Tuning a nanobody against a YybH family protein

The binder covers a surface of helices, neighbouring strands and a loop, where aromatic and aliphatic side chains lie among polar ones. This surface belongs to the target, a YybH family protein from Rhodobacterales. All structures and binding outcomes here come from computation, not from measurement.

Target sequence: MKLMTTLATAFLLSPLASFADGHQAELEAELLAFNDRFNAYAEAHDVDGIVSLYGEESLWIAPKTPPAPAPVLARQTFSFLVANEGSISHTVDHLTISDDGTQAVMIGDAIVLVEKAGLDFTGTYLFVLEKEGDTWEIVADMFNQHVEE

Starting nanobody: DVQLVESGGGLVQPGGSLRLSCAASGRLFSKYVMGWFRQAPGKAREFVVAITNIGGTLDAVSLEGRFTISRDNAKNTVYLQINSLRPEDTAVYYCASGRYDKSGFPFYEGNYDYWGQGTLVTVSS

Modelled complex:
Amino acid sequence: MKLMTTLATAFLLSPLASFADGHQAELEAELLAFNDRFNAYAEAHDVDGIVSLYGEESLWIAPKTPPAPAPVLARQTFSFLVANEGSISHTVDHLTISDDGTQAVMIGDAIVLVEKAGLDFTGTYLFVLEKEGDTWEIVADMFNQHVEE
Amino acid sequence: DVQLVESGGGLVQPGGSLRLSCAASGRLFSKYVMGWFRQAPGKAREFVVAITNIGGTLDAVSLEGRFTISRDNAKNTVYLQINSLRPEDTAVYYCASGRYDKSGFPFYEGNYDYWGQGTLVTVSS
């Protein structure tokens, strides 16, 4: 049967699949580590660290507002959390990497707590990331917040 | 179907103090985040301070603790105490309310469903 010869052809693809799998896994690990740095900066109340994750020309897209410069709005948002003893953390629920490994989309929950004030909400964030040299940076940050039904 | 009416604005001297009031109509006041915003001539409206339904306060970073919010749920009224007034505090001050289930960050105007008409505070130079 001609189906038995297809297994020999699959052997020639295995080394190329290994390279692709290894590169994909490496990029995924880099992006998960990026999220770990975001959460570590947030936990440490390191506003400069968080802002450094945003590209200079990056966009901040909050609900019901036009896009604005993200370095400015990120500093405002995270400085507010620090000043009010709040916290934020991100999960990674979806991660898509471009074929050439230069862009990614990261989507997850953003969990915000300011316990002293009773502010407690969860939203969805969407990062568009670009690889600049050996590092990833946020080029767009869009989010909303979940509402209770 | 909440109406907010600010009062207490006026002309004050530098270094003085002023208390603004925001009277709310309707029965849902105790479930709302209440906020104060201000708009100086020629500038965008900016966040000043908010108070949550449980009485916790949330301040703008830049205001150096000169602005104190309080609420009286029995009277459906929010107060803004402004101390050590400066000429740069000259603005129209707006009261706003947002539903608890829609409250995100208090400095986003889109998180507030109801707005007052504003009250003018003028600090002489």

Numbering runs sequentially along each chain, without an antibody scheme. Swaps always name binder residues, and each variant is built on the running best, initially the starting nanobody.

Is Leu58Tyr + Asp59Leu a gain, a loss or neutral for binding? In CDR2, Leu58 rests on target Phe80, Asn84, Val114 and Ala117, and the Asp59 backbone hydrogen-bonds to target Asn84. The prediction is a loss. No reliable pose emerges, so contacts cannot explain it.

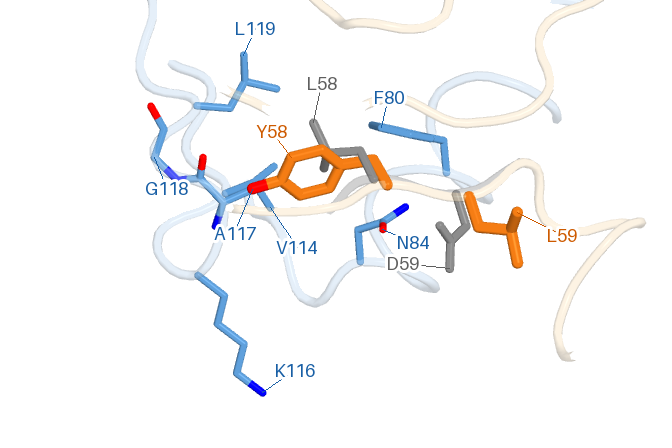
Leu58Tyr + Asp59Leu laid onto the earlier pose, with old side chains gray, new ones orange and target residues, including Phe80 and Asn84, blue. These views use one predicted model apiece and draw its polar contacts as dashes; the text follows the consensus of the predictions, so the two can differ.

How would the binder fare with Ser103Asp, in CDR3, where the serine's backbone hydrogen-bonds to target Gln145? Likely worse than the running best. Aspartate only grazes that glutamine, and the lost bond may account for the decline.

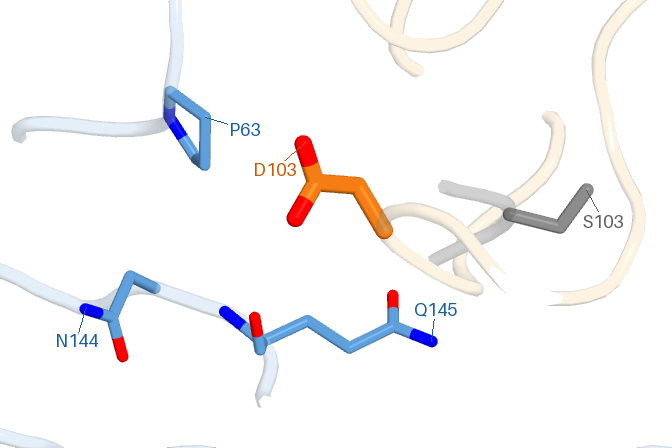
Ser103Asp near target Pro63 and Gln145, with the old binder laid onto the new pose.

Would Gly56Trp + Lys102Thr loosen the grip? Binder Gly56 just brushes target Lys116 and Ala117, as Lys102 does target Gln145 and Val147. Yes, the predicted grip loosens. Tryptophan lies against target Phe80, Asn84, Lys116 and Ala117, and threonine against Val147. However, binder Leu58 loses target Asn84 and Ala117, so the large ring may be competing with a neighbour.

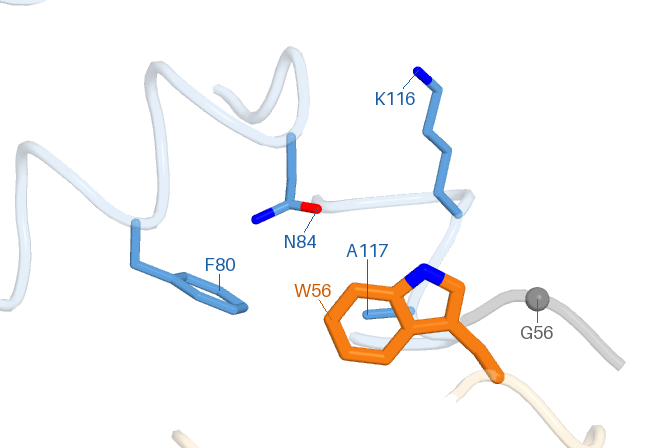
Gly56Trp with target Phe80, Asn84, Lys116 and Ala117.

Does Lys102Pro, replacing that same lightly engaged lysine, bind more tightly than the running best? No, it is predicted to bind less tightly. Proline meets target Gly118 and Leu119, but its constraint on the backbone may cost more than those contacts return.

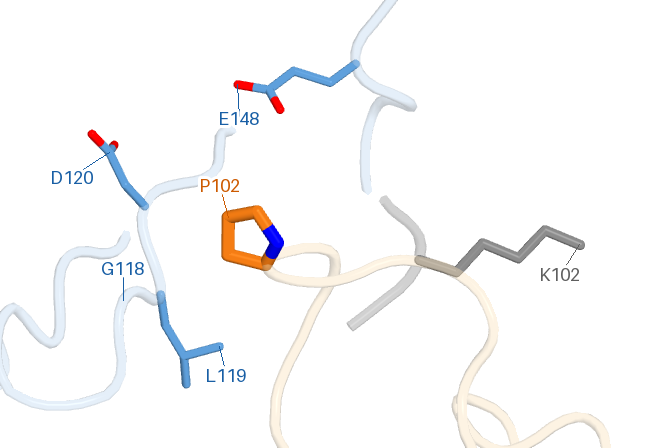
Lys102Pro near target Gly118 and Leu119, with the old binder laid onto the new pose.

Is Leu58Asp a gain, a loss or neutral, given the leucine's contacts with target Phe80, Asn84, Val114 and Ala117? It is a predicted gain and becomes the running best. Aspartate stays against target Phe80 and hydrogen-bonds to Gln76. The backbones of binder Thr57 and Asp59 now bond to target Asn84 and Gln76, respectively. This polar network seems to outweigh what is lost, including a bond from binder Tyr108 to target Thr77.

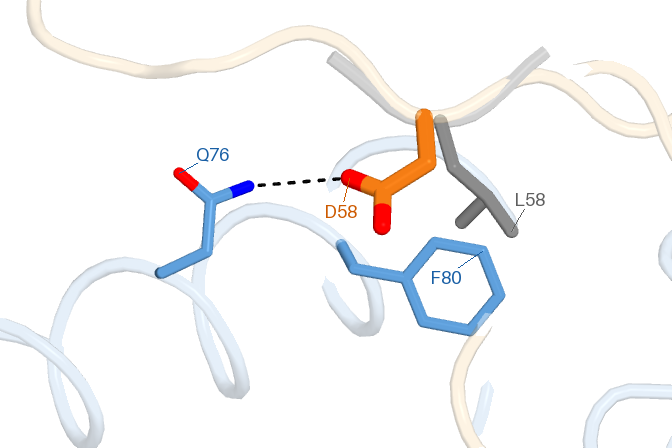
Leu58Asp with target Gln76 and Phe80, with the old binder laid onto the new pose.

How would the binder fare carrying Phe29Pro + Val33Ile, at CDR1 positions with no lasting target contact? Likely better, and both swaps are carried forward. Neither new residue steadily touches the target, but binder Tyr100 now settles on target Gly118 and Leu119. An indirect effect on loop shape, from either swap or both, is plausible.

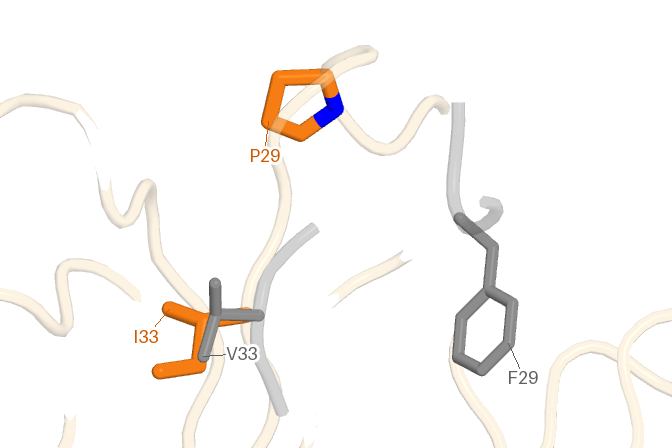
Phe29Pro + Val33Ile, with the old binder laid onto the new pose and no target residue near enough to draw.

Would Pro106Leu + Tyr108Arg lose grip? In CDR3, Pro106 sits on target Phe80, while Tyr108 hydrogen-bonds to target Trp60 and touches Ala62 and Phe143. Yes, the predicted grip loosens greatly. There is no trustworthy pose to show why, and neither swap can be singled out.

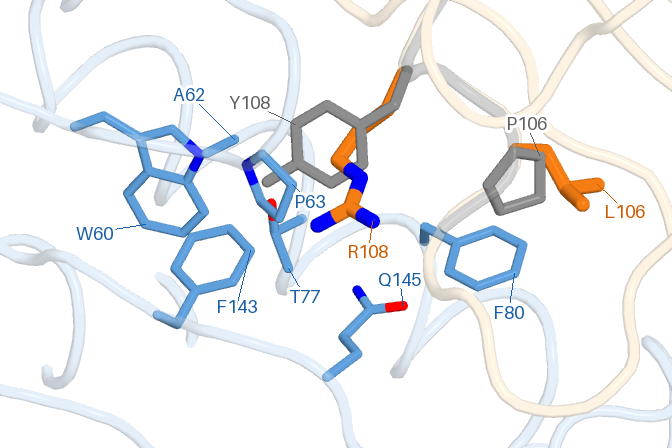
Pro106Leu + Tyr108Arg with target Trp60, Ala62, Phe80 and Phe143.

Does Ser103Asp + Pro106Tyr bind more tightly, replacing the serine bonded to target Gln145 and the proline on target Phe80? No, far less tightly, by prediction. Aspartate forms a salt bridge with target Lys64, and tyrosine contacts target Phe80, Ala117 and Leu119. The tyrosine also bonds to the target's Ala117 backbone, while binder Thr52 loses its bond there, so the new contacts may displace a more useful one.

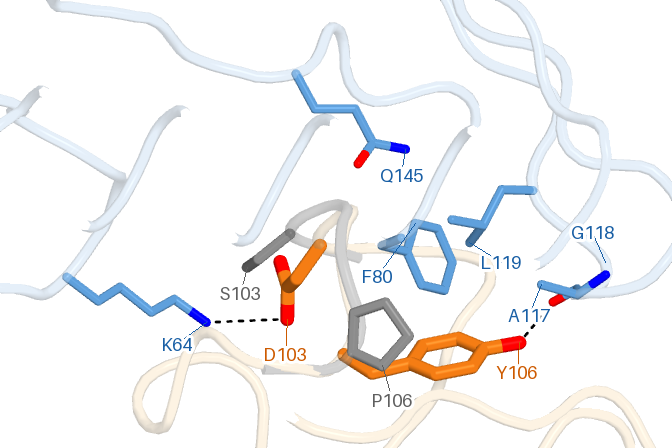
Ser103Asp + Pro106Tyr with target Lys64, Phe80, Ala117 and Gln145.

Is Tyr100Met + Gly104Leu a gain, a loss or neutral? In CDR3, Tyr100 lies on target Gly118 and Leu119, and the Gly104 backbone bonds to target Gln145. It is a computed gain, and both swaps join the running best. Methionine keeps the contact with target Leu119, while leucine reaches target Pro63 and Gln145. Covering surface that glycine cannot may help, though the credit belongs to the pair.

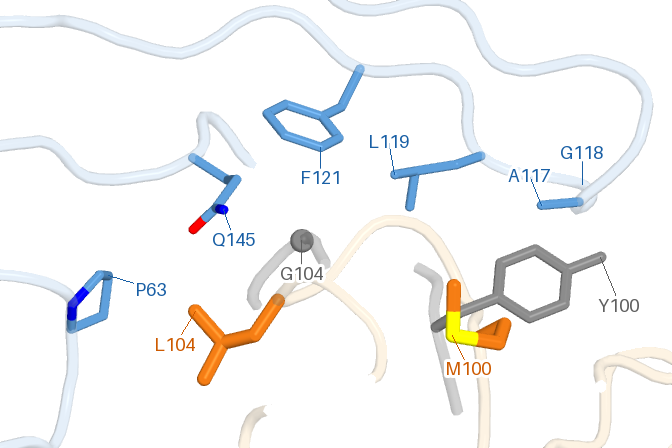
Tyr100Met + Gly104Leu with target Pro63, Leu119 and Gln145.

How would Asp58Asn fare, when the aspartate bonds to target Gln76 and leans on Phe80? Likely far worse. Asparagine still touches the ring, but the hydrogen bonds to target Gln76 vanish, both from this side chain and from the backbones of binder Asp59 and Val61. Since the two residues are similar in size, the charged carboxylate probably organizes this network.

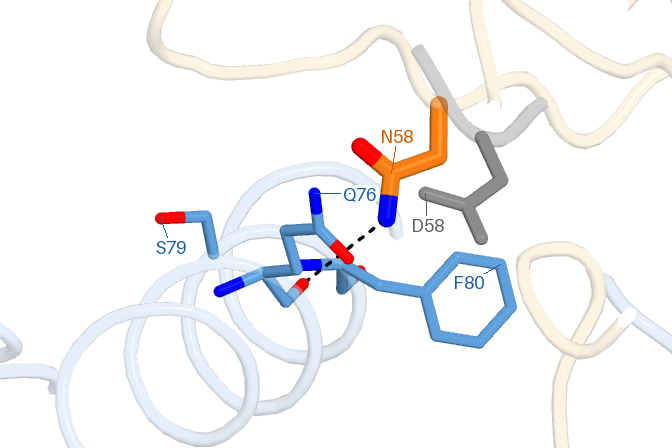
Asp58Asn with target Gln76, Ser79 and Phe80.

Would Ser103Phe + Phe107Glu weaken the hold? Binder Ser103 now only skims target Leu119 and Gln145, while Phe107 covers target Leu73, Gln76 and Thr77. Yes, the modelled hold weakens. The new phenylalanine's backbone bonds to target Gln145, and glutamate touches target Gln76 and bonds to Thr77 but leaves Leu73. Those bonds may not repay the loss of aromatic packing on the helix.

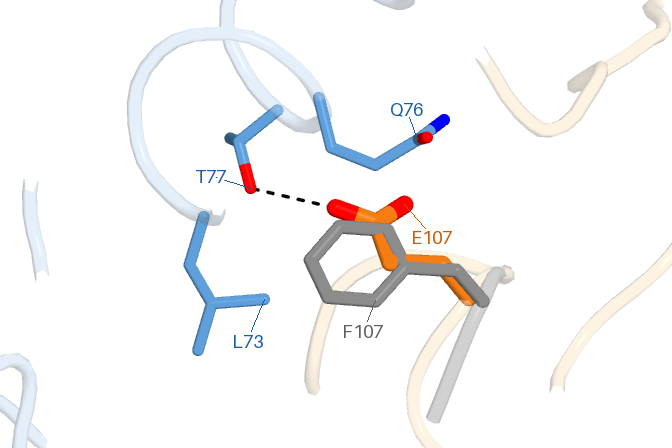
Phe107Glu with target Leu73, Gln76 and Thr77.

Does Asp58Phe bind more tightly, putting a ring where aspartate meets target Gln76 and Phe80? No, it is expected to bind far less tightly. Phenylalanine nestles against target Phe80, Ala117 and Leu119, but binder Gly56, Thr57 and Asp59 lose their backbone bonds to the target. Hydrophobic contact again looks like a poor substitute for the CDR2 network.

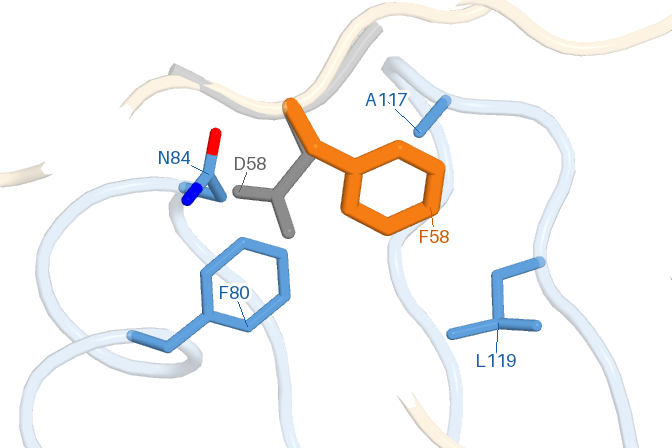
Asp58Phe near target Phe80, Ala117 and Leu119, with the old binder laid onto the new pose.

Is Asp59Leu + Pro106Glu a gain, a loss or neutral? The aspartate's backbone bonds to target Gln76, and the proline rests on target Phe80. It is a large predicted loss. Both contacts survive, but binder Phe105 leaves target Phe80 and binder Thr52 loses its bond to target Ala117. Other CDR3 contacts appear, suggesting that the loop rearranges without proline.

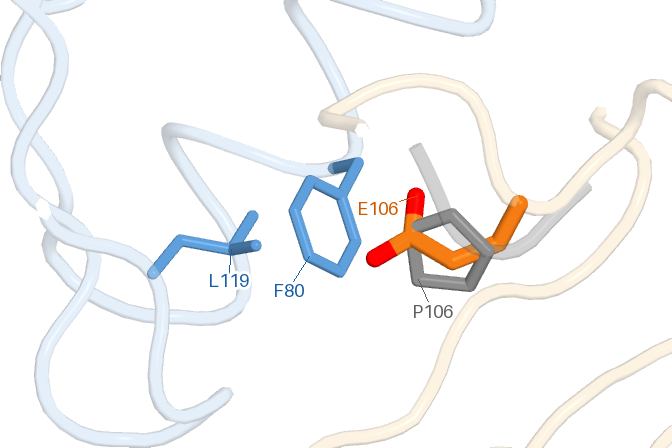
Pro106Glu with target Phe80 and Leu119.

How would the binder fare with Thr52Tyr, replacing a CDR2 threonine that touches target Ala117 and bonds to its backbone? Likely far worse. Tyrosine contacts target Phe80 and Ala117 without that bond, and binder Met100 loses target Leu119. The ring is probably too long to place its hydroxyl where threonine does.

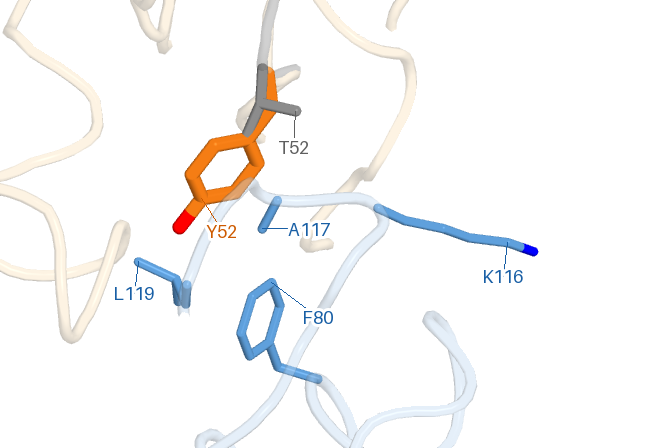
Thr52Tyr with target Phe80, Lys116, Ala117 and Leu119.

Would Lys102Tyr + Tyr108Val lose grip? Binder Lys102 hardly reaches target Gln145, while Tyr108 bonds to target Trp60 and touches Ala62 and Thr65. No, the predicted grip stays about the same, and the running best is unchanged. The new tyrosine makes only glancing contact, and valine meets target Lys64 and Thr65. Binder Phe105 trades target Phe80 for Trp60 and Ala62, perhaps offsetting the lost bond.

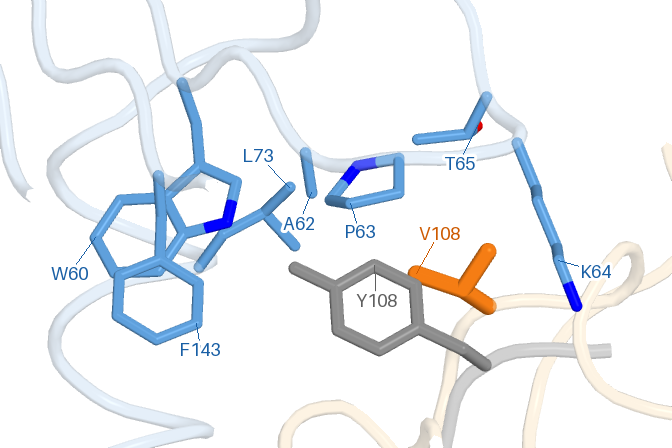
Tyr108Val with target Trp60, Ala62, Lys64 and Thr65.

Does Leu104Ile + Phe105Gly bind more tightly? The leucine touches target Pro63 and Gln145, and the phenylalanine sits among target Thr77, Phe80, Val112 and Leu119. No, computed binding is far weaker. Isoleucine moves onto target Thr77, Val112, Phe121 and Phe143, while glycine scarcely reaches Phe80. The shifted neighbour apparently cannot replace the missing ring.

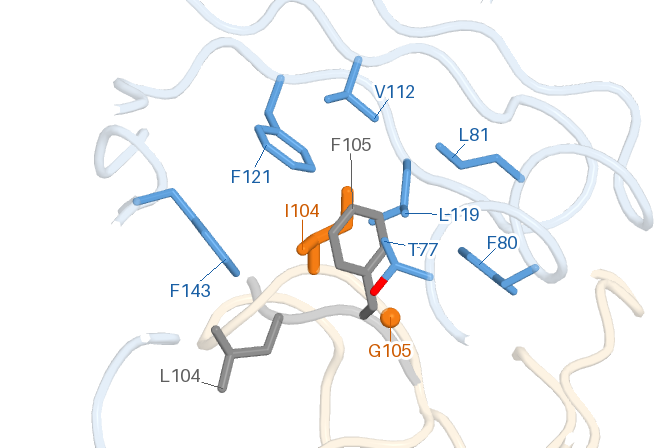
Leu104Ile + Phe105Gly with target Thr77, Phe80, Val112 and Phe121.

Is Asp59Ser a gain, a loss or neutral, where the aspartate's backbone bonds to target Gln76? It is predicted to be neutral and is not carried forward. Serine keeps the bond, plausibly because it needs no particular side chain. Binder Ser103 gains contacts with target Phe121 and Gln145, without evident benefit.

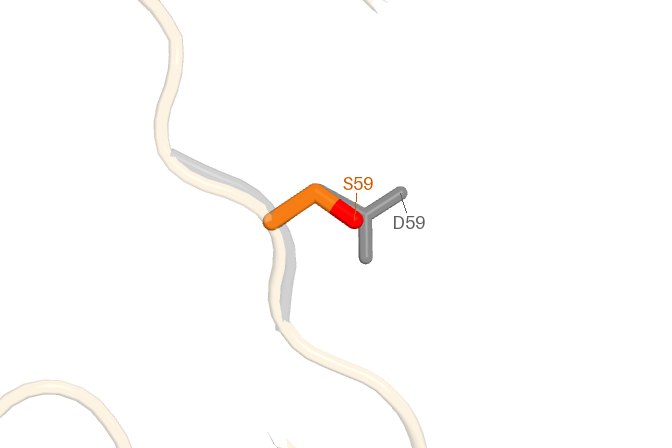
Asp59Ser, with no target residue near enough to draw.

How would Gly56Ile + Asp58Ile fare? The glycine now shares a backbone hydrogen bond with target Lys116, and the aspartate engages target Gln76 and Phe80. Likely far worse. Both isoleucines touch target Ala117, and the one at 58 keeps Phe80, but the old residues' bonds disappear and binder Thr52 loses target Ala117. Branched bulk may distort CDR2, although losing the aspartate could suffice.

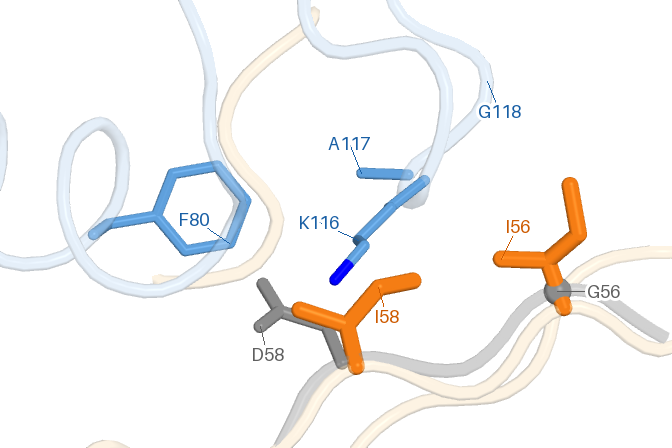
Gly56Ile + Asp58Ile near target Phe80, Lys116 and Ala117, with the old binder laid onto the new pose.

The overall best design carries Phe29Pro + Val33Ile + Leu58Asp + Tyr100Met + Gly104Leu. It is predicted to bind far better than the starting nanobody, with a confidently modelled interface.

Final sequence: DVQLVESGGGLVQPGGSLRLSCAASGRLPSKYIMGWFRQAPGKAREFVVAITNIGGTDDAVSLEGRFTISRDNAKNTVYLQINSLRPEDTAVYYCASGRMDKSLFPFYEGNYDYWGQGTLVTVSS

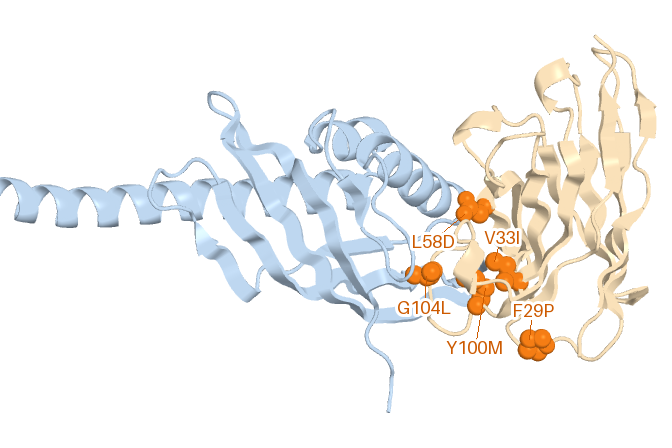
The whole final complex, with the target pale blue, the binder pale orange and side chains that differ from the start as orange spheres.

Against this target, the predictions favor a compact, hydrogen-bonding CDR2. Single swaps give the clearest support to binder Asp58, whose carboxylate meets target Gln76, and to the small hydroxyl side chain of binder Thr52, at the backbone of target Ala117. Binder Gly56, Thr57, Asp59 and framework Val61 add backbone bonds, with serine tolerated at 59, while binder Ile54 supplies nonpolar packing.

In CDR3 they favor hydrophobic side chains: Phe105 in the patch around target Phe80 and Val112, Pro106 against target Phe80, Phe107 along the helix at target Leu73, and Met100 and Leu104 beside target Leu119 and Pro63. These preferences rest on paired swaps and are less certain individually, as are the benefit of the CDR1 pair and the tolerance of valine at binder position 108.

The predictions disfavor replacing binder Asp58, even with asparagine, and placing tyrosine at 52, proline at 102 or aspartate at 103. Variants that add bulk at 56 or replace Phe105, Pro106 or Phe107 also fare worse. Added contacts tend not to help predicted binding when they cost the CDR2 hydrogen-bond network.